# Mutating a minibinder against a DNA polymerase

The target is a DNA-directed DNA polymerase from Actinomycetota, or possibly one domain of it.

Target sequence: MAALADNAAVRRILHVDMNAFFVACELLRRPELVGRPVVVGGSAQRGVVAAASYEARQFGVKSAMASAQAHRLCPHAVFLDGDHDFYGEISGRVFEVFHHFTPLVEGLSLDEAFLHVTGAQRIFGVASEIARQVRDAVRDGADLLDLM

Starting binder: SLEIIASGPDYMILPDKDGNIPIEIFTEEFMKELEKIAKESGKSLSEVVRSFKRNPDYPNIEEFREKFLSQ

Folding the sequences together gives this model.
């Protein structure tokens, strides 16, 4: 028997988590914010951070942080209220991409899923090769290539 | 063929050069163990998986369970 740790046929579940997904969605509509620290959620005075751009994270901003604290850490951050209907539309396109690889998709949230890829391996390769194809397809298929 | 940051008998962690779409690969058995930890702790499966991902020691499932439930 092949060693289980090295046998791609036994590694059958992908966990996909899209960091800063709400920010990436906002940047599709607001390309002038690309490269700037952006926070989705709350304001400089109240609320909590739902997502933070890479630039904001470099100042120590994190999800679930009080937005007033995020503002103290990164005073020049742009705060956006959020648009969950829009994020849902983009998420729907991402999940269509997931279903290209497998019918067995468990959505945990708009930006997180488990993909059961046992049946996909004959078509798309070993689980690690499938993971790379999923990543590439999300960037292309949901129009997130340049923002992620 | 792929650069791998960490792997064990039950999991593999694939780097994302941009850091925005990390992907982990689990066995079904490992997933069932993470689900049990979520149920026992009252935490969501997402929280448990993210906590596992942040471990710099790359623990086996038994080591992770002990650490996570002792918090």
């Amino acid at each position: 028997m092949a060693a289980l740790a090295d046998n791609a046929a036994v590694r059958r579940i992908l966990h996909v988590d899209m960091n800063a997904f709400f920010v990436a969605c906002e940047l599709l509509r607001r390309p002038e914010l690309v490269g700037r620290p952006v926070v989705v959620g709350g304001s400089a005075q109240r609320g909590v951070v739902a997502a933070a751009s890479y630039e904001a994270r470099q100042f120590g901003v994190k999800s679930a942080m009080a937005s007033a604290q995020a503002h103290r850490l990164c005073p020049h951050a742009v705060f956006l209220d959020g648009d969950h209907d829009f994020y849902g539309e983009i998420s729907g396109r991402v999940f269509e991409v997931f279903h290209h690889f497998t019918p067995l998709v468990e959505g945990l949230s708009l930006d997180e899923a488990f993909l059961h890829v046992t049946g996909a391996q004959r078509i798309f390769g070993v689980a690690s090769e499938i993971a790379r194809q999923v990543r590439d397809a999300v960037r292309d298929g949901a129009d997130l290539l340049d923002l992620m | 063929s792929l650069e791998i940051i960490a792997s064990g008998p039950d999991y593999m962690i694939l780097p994302d050069k941009d850091g925005n779409i990390p992907i982990e690969i689990f066995t079904e058995e490992f997933m069932k163990e993470l689900e049990k930890i979520a149920k026992e702790s009252g935490k969501s499966l997402s929280e448990v998986v993210r906590s596992f991902k942040r471990n710099p020691d790359y623990p086996n499932i038994e080591e992770f369970r002990e650490k996570f439930l002792s918090q």

All structures and binding changes here are computed predictions, not laboratory measurements.

## Step 1: I25L

Binder I25, in strand 3, rests against target R11, L14, A127 and S128. With I25L, the binder is predicted to bind less readily. The variant has no reliable pose to explain why. The starting binder remains the reference, the best design so far, on which each step builds.

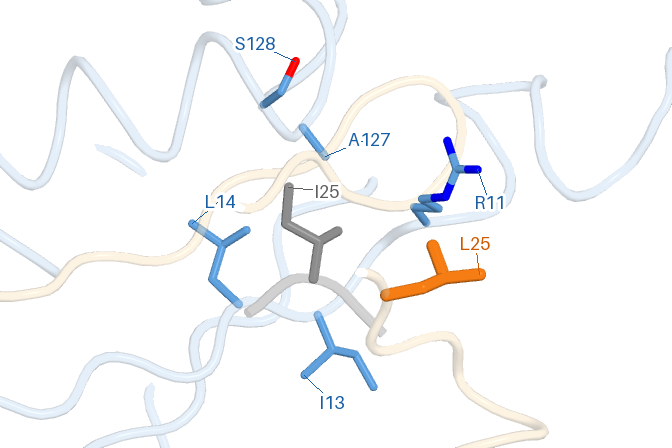
I25L overlaid on the reference pose, with the old side chain gray, the new one orange, and target R11, L14, A127 and S128 blue. Here and below, any dashes link polar atoms that lie close in one sampled model; the text counts only contacts that most of the models share.

## Step 2: Y11Q

Binder Y11, in strand 2, only grazes target R11. Per the model, Y11Q probably impairs recognition of the target, and it is dropped. The pose is uncertain, but with so little contact to lose, the ring may matter for the binder's own fold.

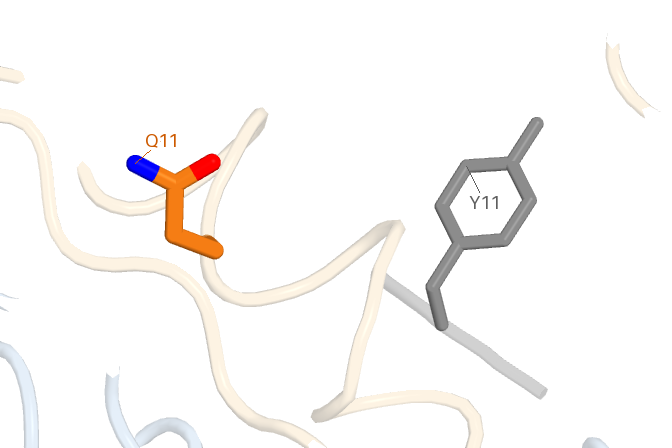
Y11Q overlaid on the reference pose, with no target residue close enough to draw.

## Step 3: I23F and S46D

Binder I23, in strand 3, nestles against target L14, V16 and A131, while binder S46, in helix 2, hydrogen-bonds to target E112. Predicted binding deteriorates sharply versus the reference, and both mutations are discarded. No dependable pose emerges. Phenylalanine might crowd the patch, or aspartate might repel target E112.

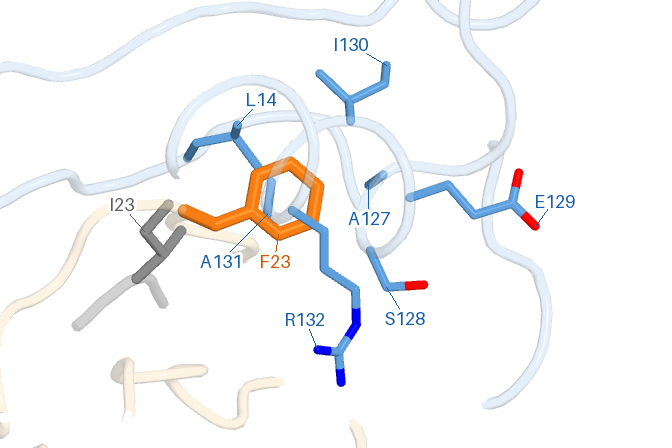
I23F overlaid on the reference pose, near target L14 and A127 through R132.

## Step 4: P15V and I21V

Binder P15, in strand 2, and loop residue I21 both hydrogen-bond through their backbones to target R135. I21 also contacts target M18, V138, R139 and M148. In this variant, the predicted bond with the target is about as strong as in the reference, which stays. Neither valine holds a steady contact, although binder L2 gains one with target R135. The contacts do not explain this tolerance.

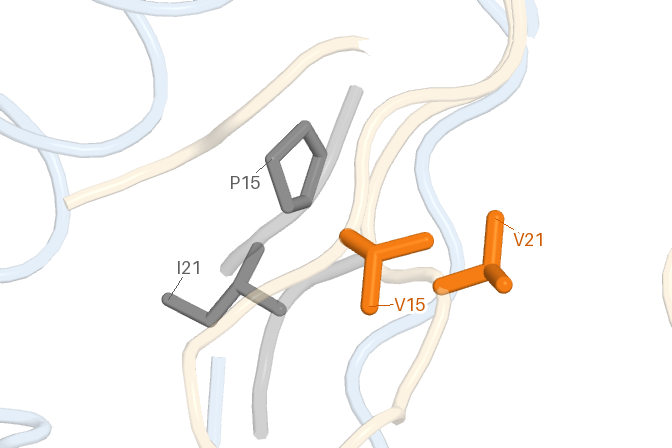
P15V and I21V, with the old binder overlaid on the new pose and no target residue near enough to draw.

## Step 5: L14I and I25Y

Binder L14, in strand 2, touches target S128, part of the patch under binder I25. With both mutations, the binder is expected to bind far less readily, and neither is kept. Its placement is unreliable. Tyrosine may be too bulky here, but its effect is not isolated.

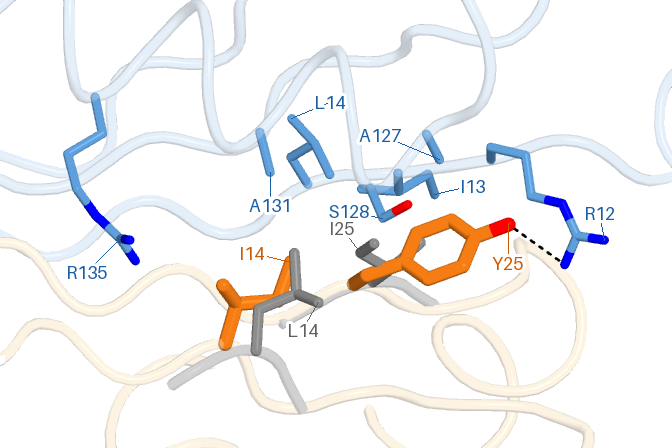
L14I and I25Y near target L14, A127, S128 and A131.

## Step 6: D16A

Binder loop residue D16 forms salt bridges with target R135 and R139. Per the model, D16A probably leaves recognition intact, and the reference stays. Alanine loses both bridges and only brushes target R135, suggesting that these charge pairs add little net benefit.

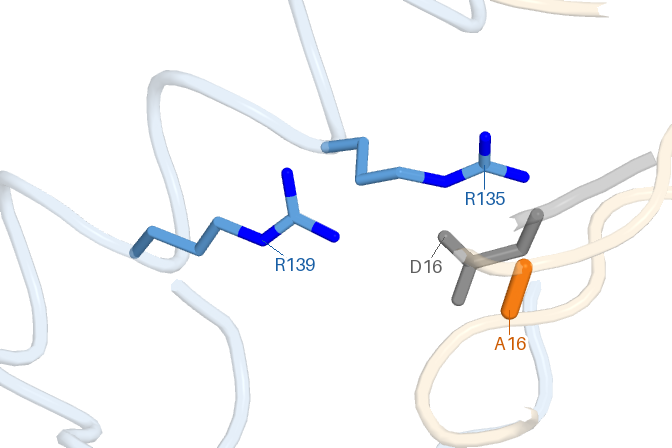
D16A beside target R135 and R139.

## Step 7: I23R

Binder I23 occupies the nonpolar patch of target L14, V16 and A131. With I23R, predicted binding deteriorates sharply versus the reference, so isoleucine stays. There is no trustworthy pose, but burying a long, charged side chain among hydrophobic groups is probably costly.

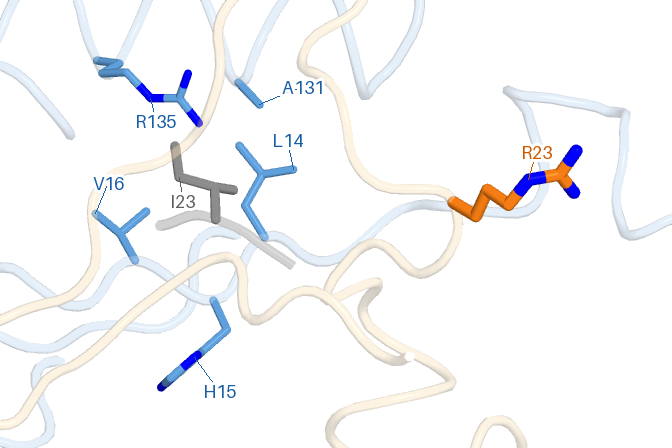
I23R overlaid on the reference pose, near target L14, V16, A131 and R135.

## Step 8: E24R and V49I

Binder E24, in strand 3, hydrogen-bonds to target H15 through both backbone and side chain. Binder V49, in helix 2, leans on target H15 and F114. The variant's modelled bond is about as strong as the reference's, and neither mutation is adopted. Arginine keeps only the backbone pairing, isoleucine keeps valine's partners, and binder P22 gains backbone pairing with target D17. Glutamate's side-chain bond may be dispensable.

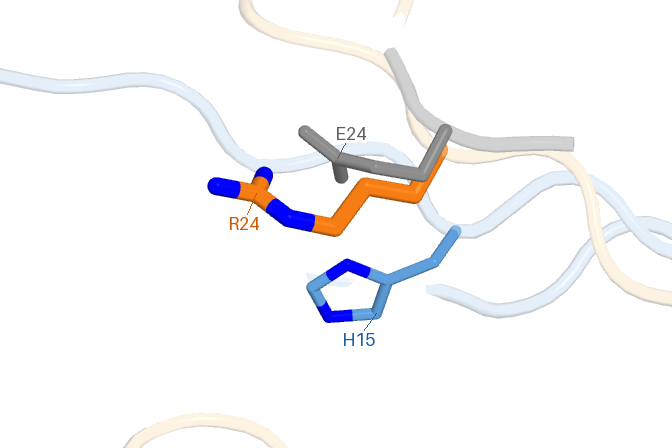
E24R beside target H15.

## Step 9: P15R

Binder P15 meets target R135 through a backbone hydrogen bond. With P15R, the binder is predicted to bind far more readily, and it becomes the reference. The arginine has no lasting target contact. Binder L2 gains packing against target A131 and R135, and binder N20 against target N19, while some polar loop contacts vanish. The benefit seems indirect, and merely removing proline may not explain it, since valine brought no gain alongside I21V.

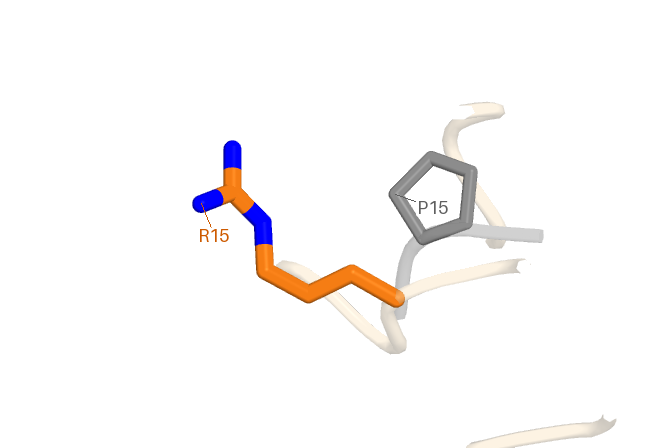
P15R, with no target residue close enough to draw.

## Step 10: M12L and I25V

Binder M12, in strand 2, touches target A5, and binder I25 covers target L14, A127 and S128. Per the model, the pair probably impairs recognition, and it is dropped. Leucine keeps the A5 contact, while valine trades target S128 for R12. Valine may fill the site less well, though either mutation could be responsible.

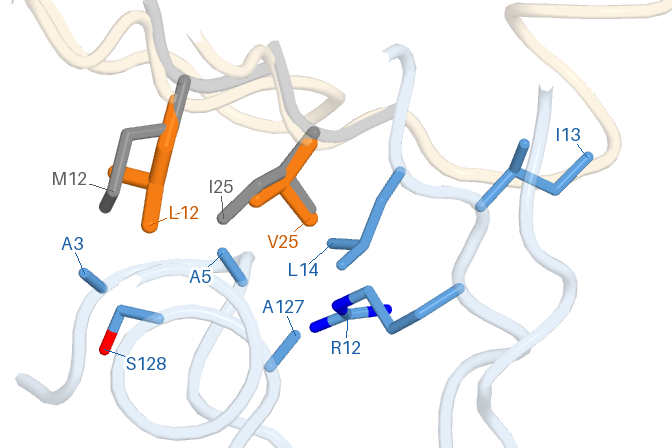
M12L and I25V near target A5, R12, L14, A127 and S128.

## Step 11: E24T

Binder E24 still holds target H15 by backbone and side chain. With E24T, computed binding deteriorates versus the reference, which stands. The backbone pairing survives, but the side-chain bond goes, and binder D16 and N20 lose packing against the target. That looser loop may contribute.

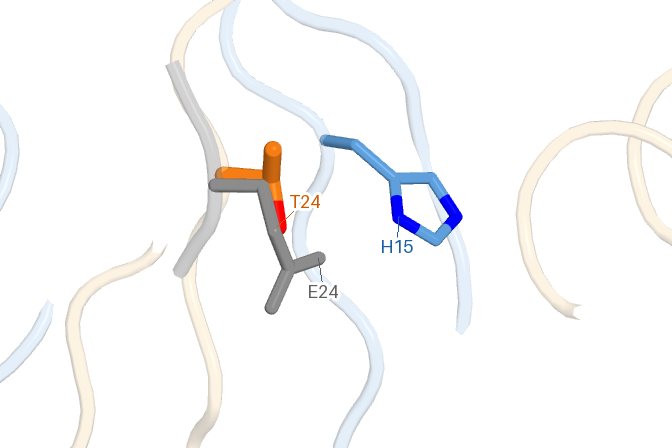
E24T beside target H15.

## Step 12: S1D

Binder S1, at the N-terminus, lightly touches target R135. In the S1D variant, the predicted bond is much weaker than in the reference, so serine stays. Aspartate only grazes target R132 and R135, forming no salt bridge, and binder I21 loses contact with target R139. These small changes do not explain so large a drop.

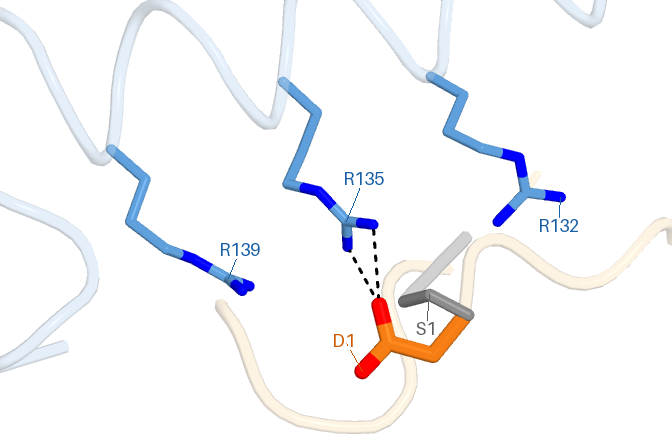
S1D near target R132, R135 and R139.

## Step 13: E24L

Binder E24 pairs with the target strand at H15 and adds a side-chain hydrogen bond. Per the model, E24L probably enhances recognition, and it joins P15R in the reference. Leucine keeps the backbone pairing, while binder L14, I21 and F26 gain packing against target S128, N19 and I13, respectively. Arginine, threonine and leucine all lose the side-chain bond yet fare differently, so how the strand settles may matter more.

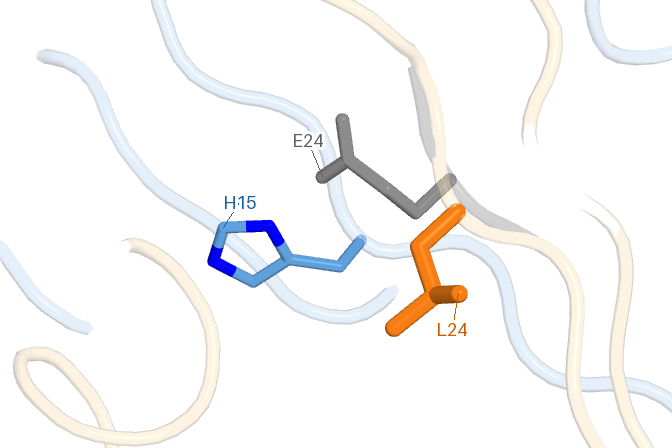
E24L beside target H15.

## Step 14: S7T and K53L

Binder S7, in strand 1, skims target M1 and A2. Binder K53, in helix 2, hydrogen-bonds to target H15 and forms a salt bridge with target D17. Predicted binding deteriorates sharply versus the reference, and both mutations are rejected. Threonine has no steady contact, leucine only brushes target H15, and binder R54 also loses its bridge to target D17. Losing this polar network is the likelier cause, though K53L is not tested alone.

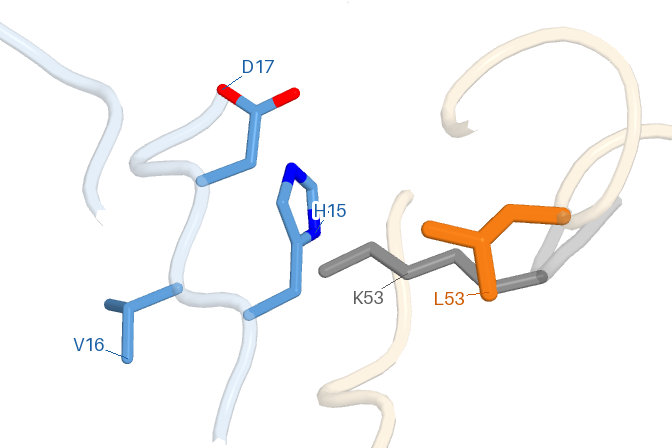
K53L near target H15, V16 and D17.

## Step 15: M31L

Binder M31, in helix 1, lies against target I13 and F114. In the M31L variant, the predicted bond is about as strong as in the reference, which is retained. Leucine reaches the same partners, suggesting that either hydrophobic side chain serves.

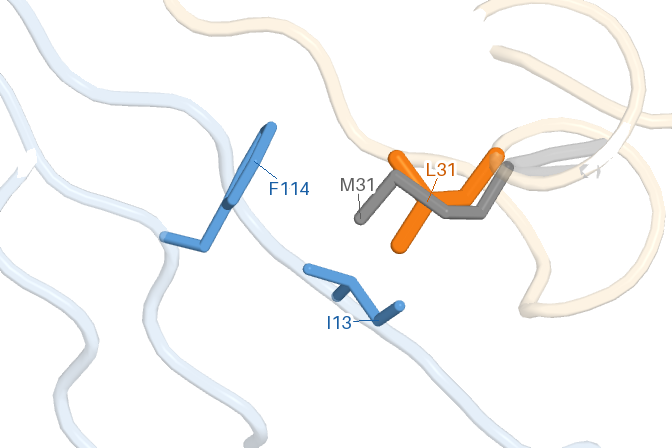
M31L beside target I13 and F114.

## Step 16: Y11I

Binder Y11 now sits just within reach of target L4. With Y11I, the binder is predicted to bind less readily, so tyrosine stays. Isoleucine makes no stable target contact. Both polar and aliphatic replacements have lost ground, hinting that the ring matters.

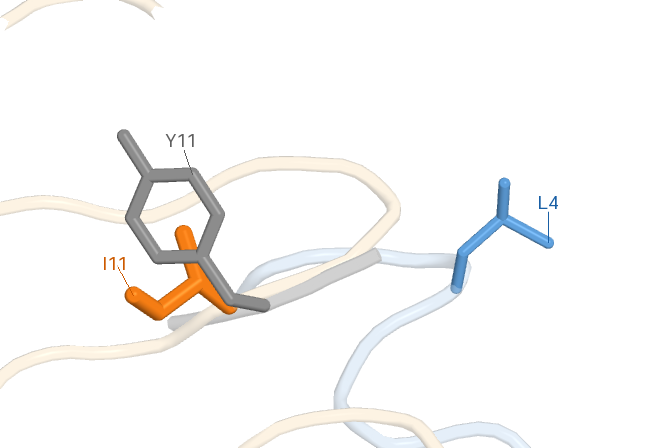
Y11I near target L4.

## Step 17: F26W and R50S

Binder F26, in strand 3, pairs its backbone with target I13 and contacts target I13, H15 and F114. Binder R50, in helix 2, forms salt bridges with target D17 and E112. Per the model, the pair probably impairs recognition severely, and it is discarded. Tryptophan preserves phenylalanine's contacts, whereas serine loses both bridges. This points to R50S without isolating it.

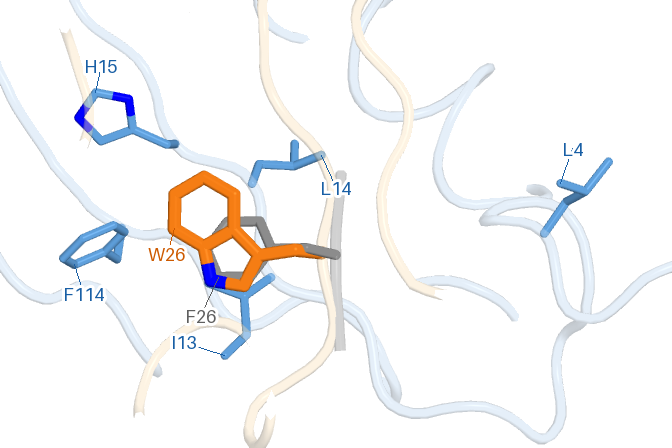
F26W near target I13, H15 and F114.

## Step 18: L2Q and I25L

Binder loop residue L2 touches target R132 and R135, with a backbone hydrogen bond to R132. Binder I25 rests on target L14, A127 and S128. Predicted binding improves over the reference, and both mutations are carried forward. Glutamine hydrogen-bonds to target R135 and the backbone of target S128 and R132, while leucine keeps isoleucine's partners. Since I25L alone lost in step 1, glutamine plausibly drives the gain, but the binder has changed since then.

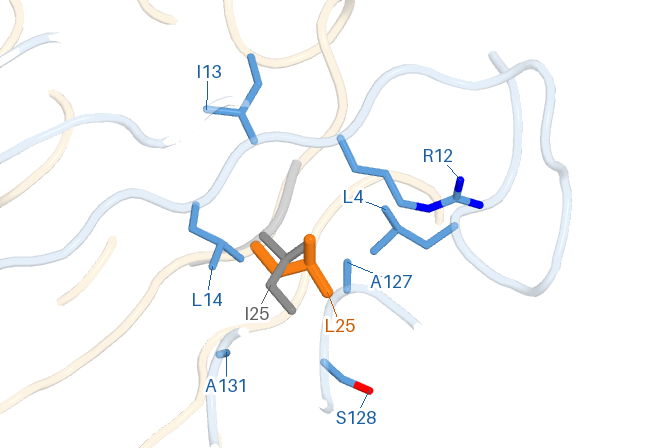
I25L near target L14, A127 and S128.

## Step 19: Y11W

Binder Y11 still makes only glancing contact with target L4. In the Y11W variant, the expected bond is about as strong as in the reference, which stays. Tryptophan touches the same residue just as lightly, consistent with an aromatic ring supporting the binder's own structure.

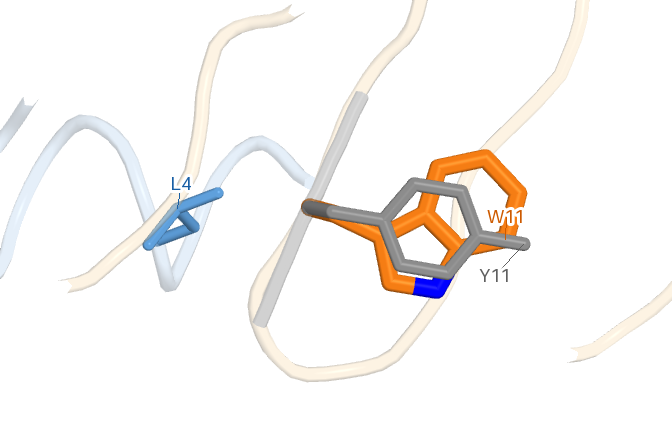
Y11W near target L4.

## The final design and what the target wants

The best design comes from step 18 and carries L2Q, P15R, E24L and I25L. It is predicted to bind far better than the start, with a confidently modelled interface.

Final binder: SQEIIASGPDYMILRDKDGNIPILLFTEEFMKELEKIAKESGKSLSEVVRSFKRNPDYPNIEEFREKFLSQ

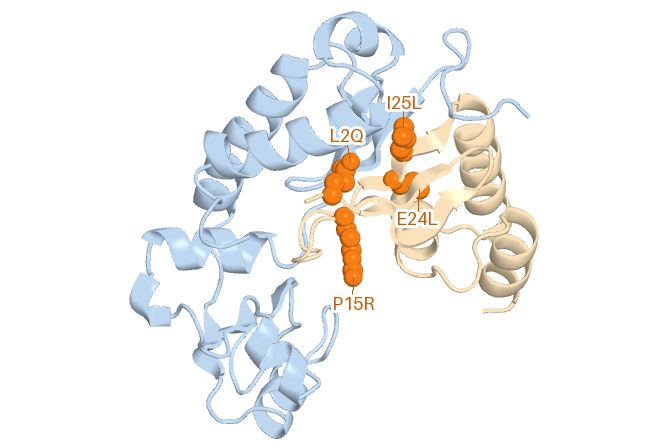
The final complex, with the target pale blue, the binder pale orange and the mutated side chains as orange spheres.

The predictions favor a binder strand that pairs its backbone, at positions 24 and 26, with target H15 and I13. Its side chains are hydrophobic: isoleucine at 23 against target L14, V16 and A131, leucine at 24, leucine or isoleucine at 25, and an aromatic ring at 26. Nonpolar binder residues 31, 45 and 49 cover target F114.

Around this core, they favor positive charges at binder 50 and 53, facing the acidic patch of target D17 and E112. They also favor arginine at binder 15 and an aromatic residue at 11, both apparently acting indirectly, and probably glutamine at 2 to hydrogen-bond with the target helix.

Binder mutations to avoid, by these predictions, are arginine at 23, aspartate at 1, threonine at 24 and loss of the ring at 11. Large rings at 23 or 25 and removal of the charge at 50 or 53 also look unfavorable, though that evidence comes only from paired mutations.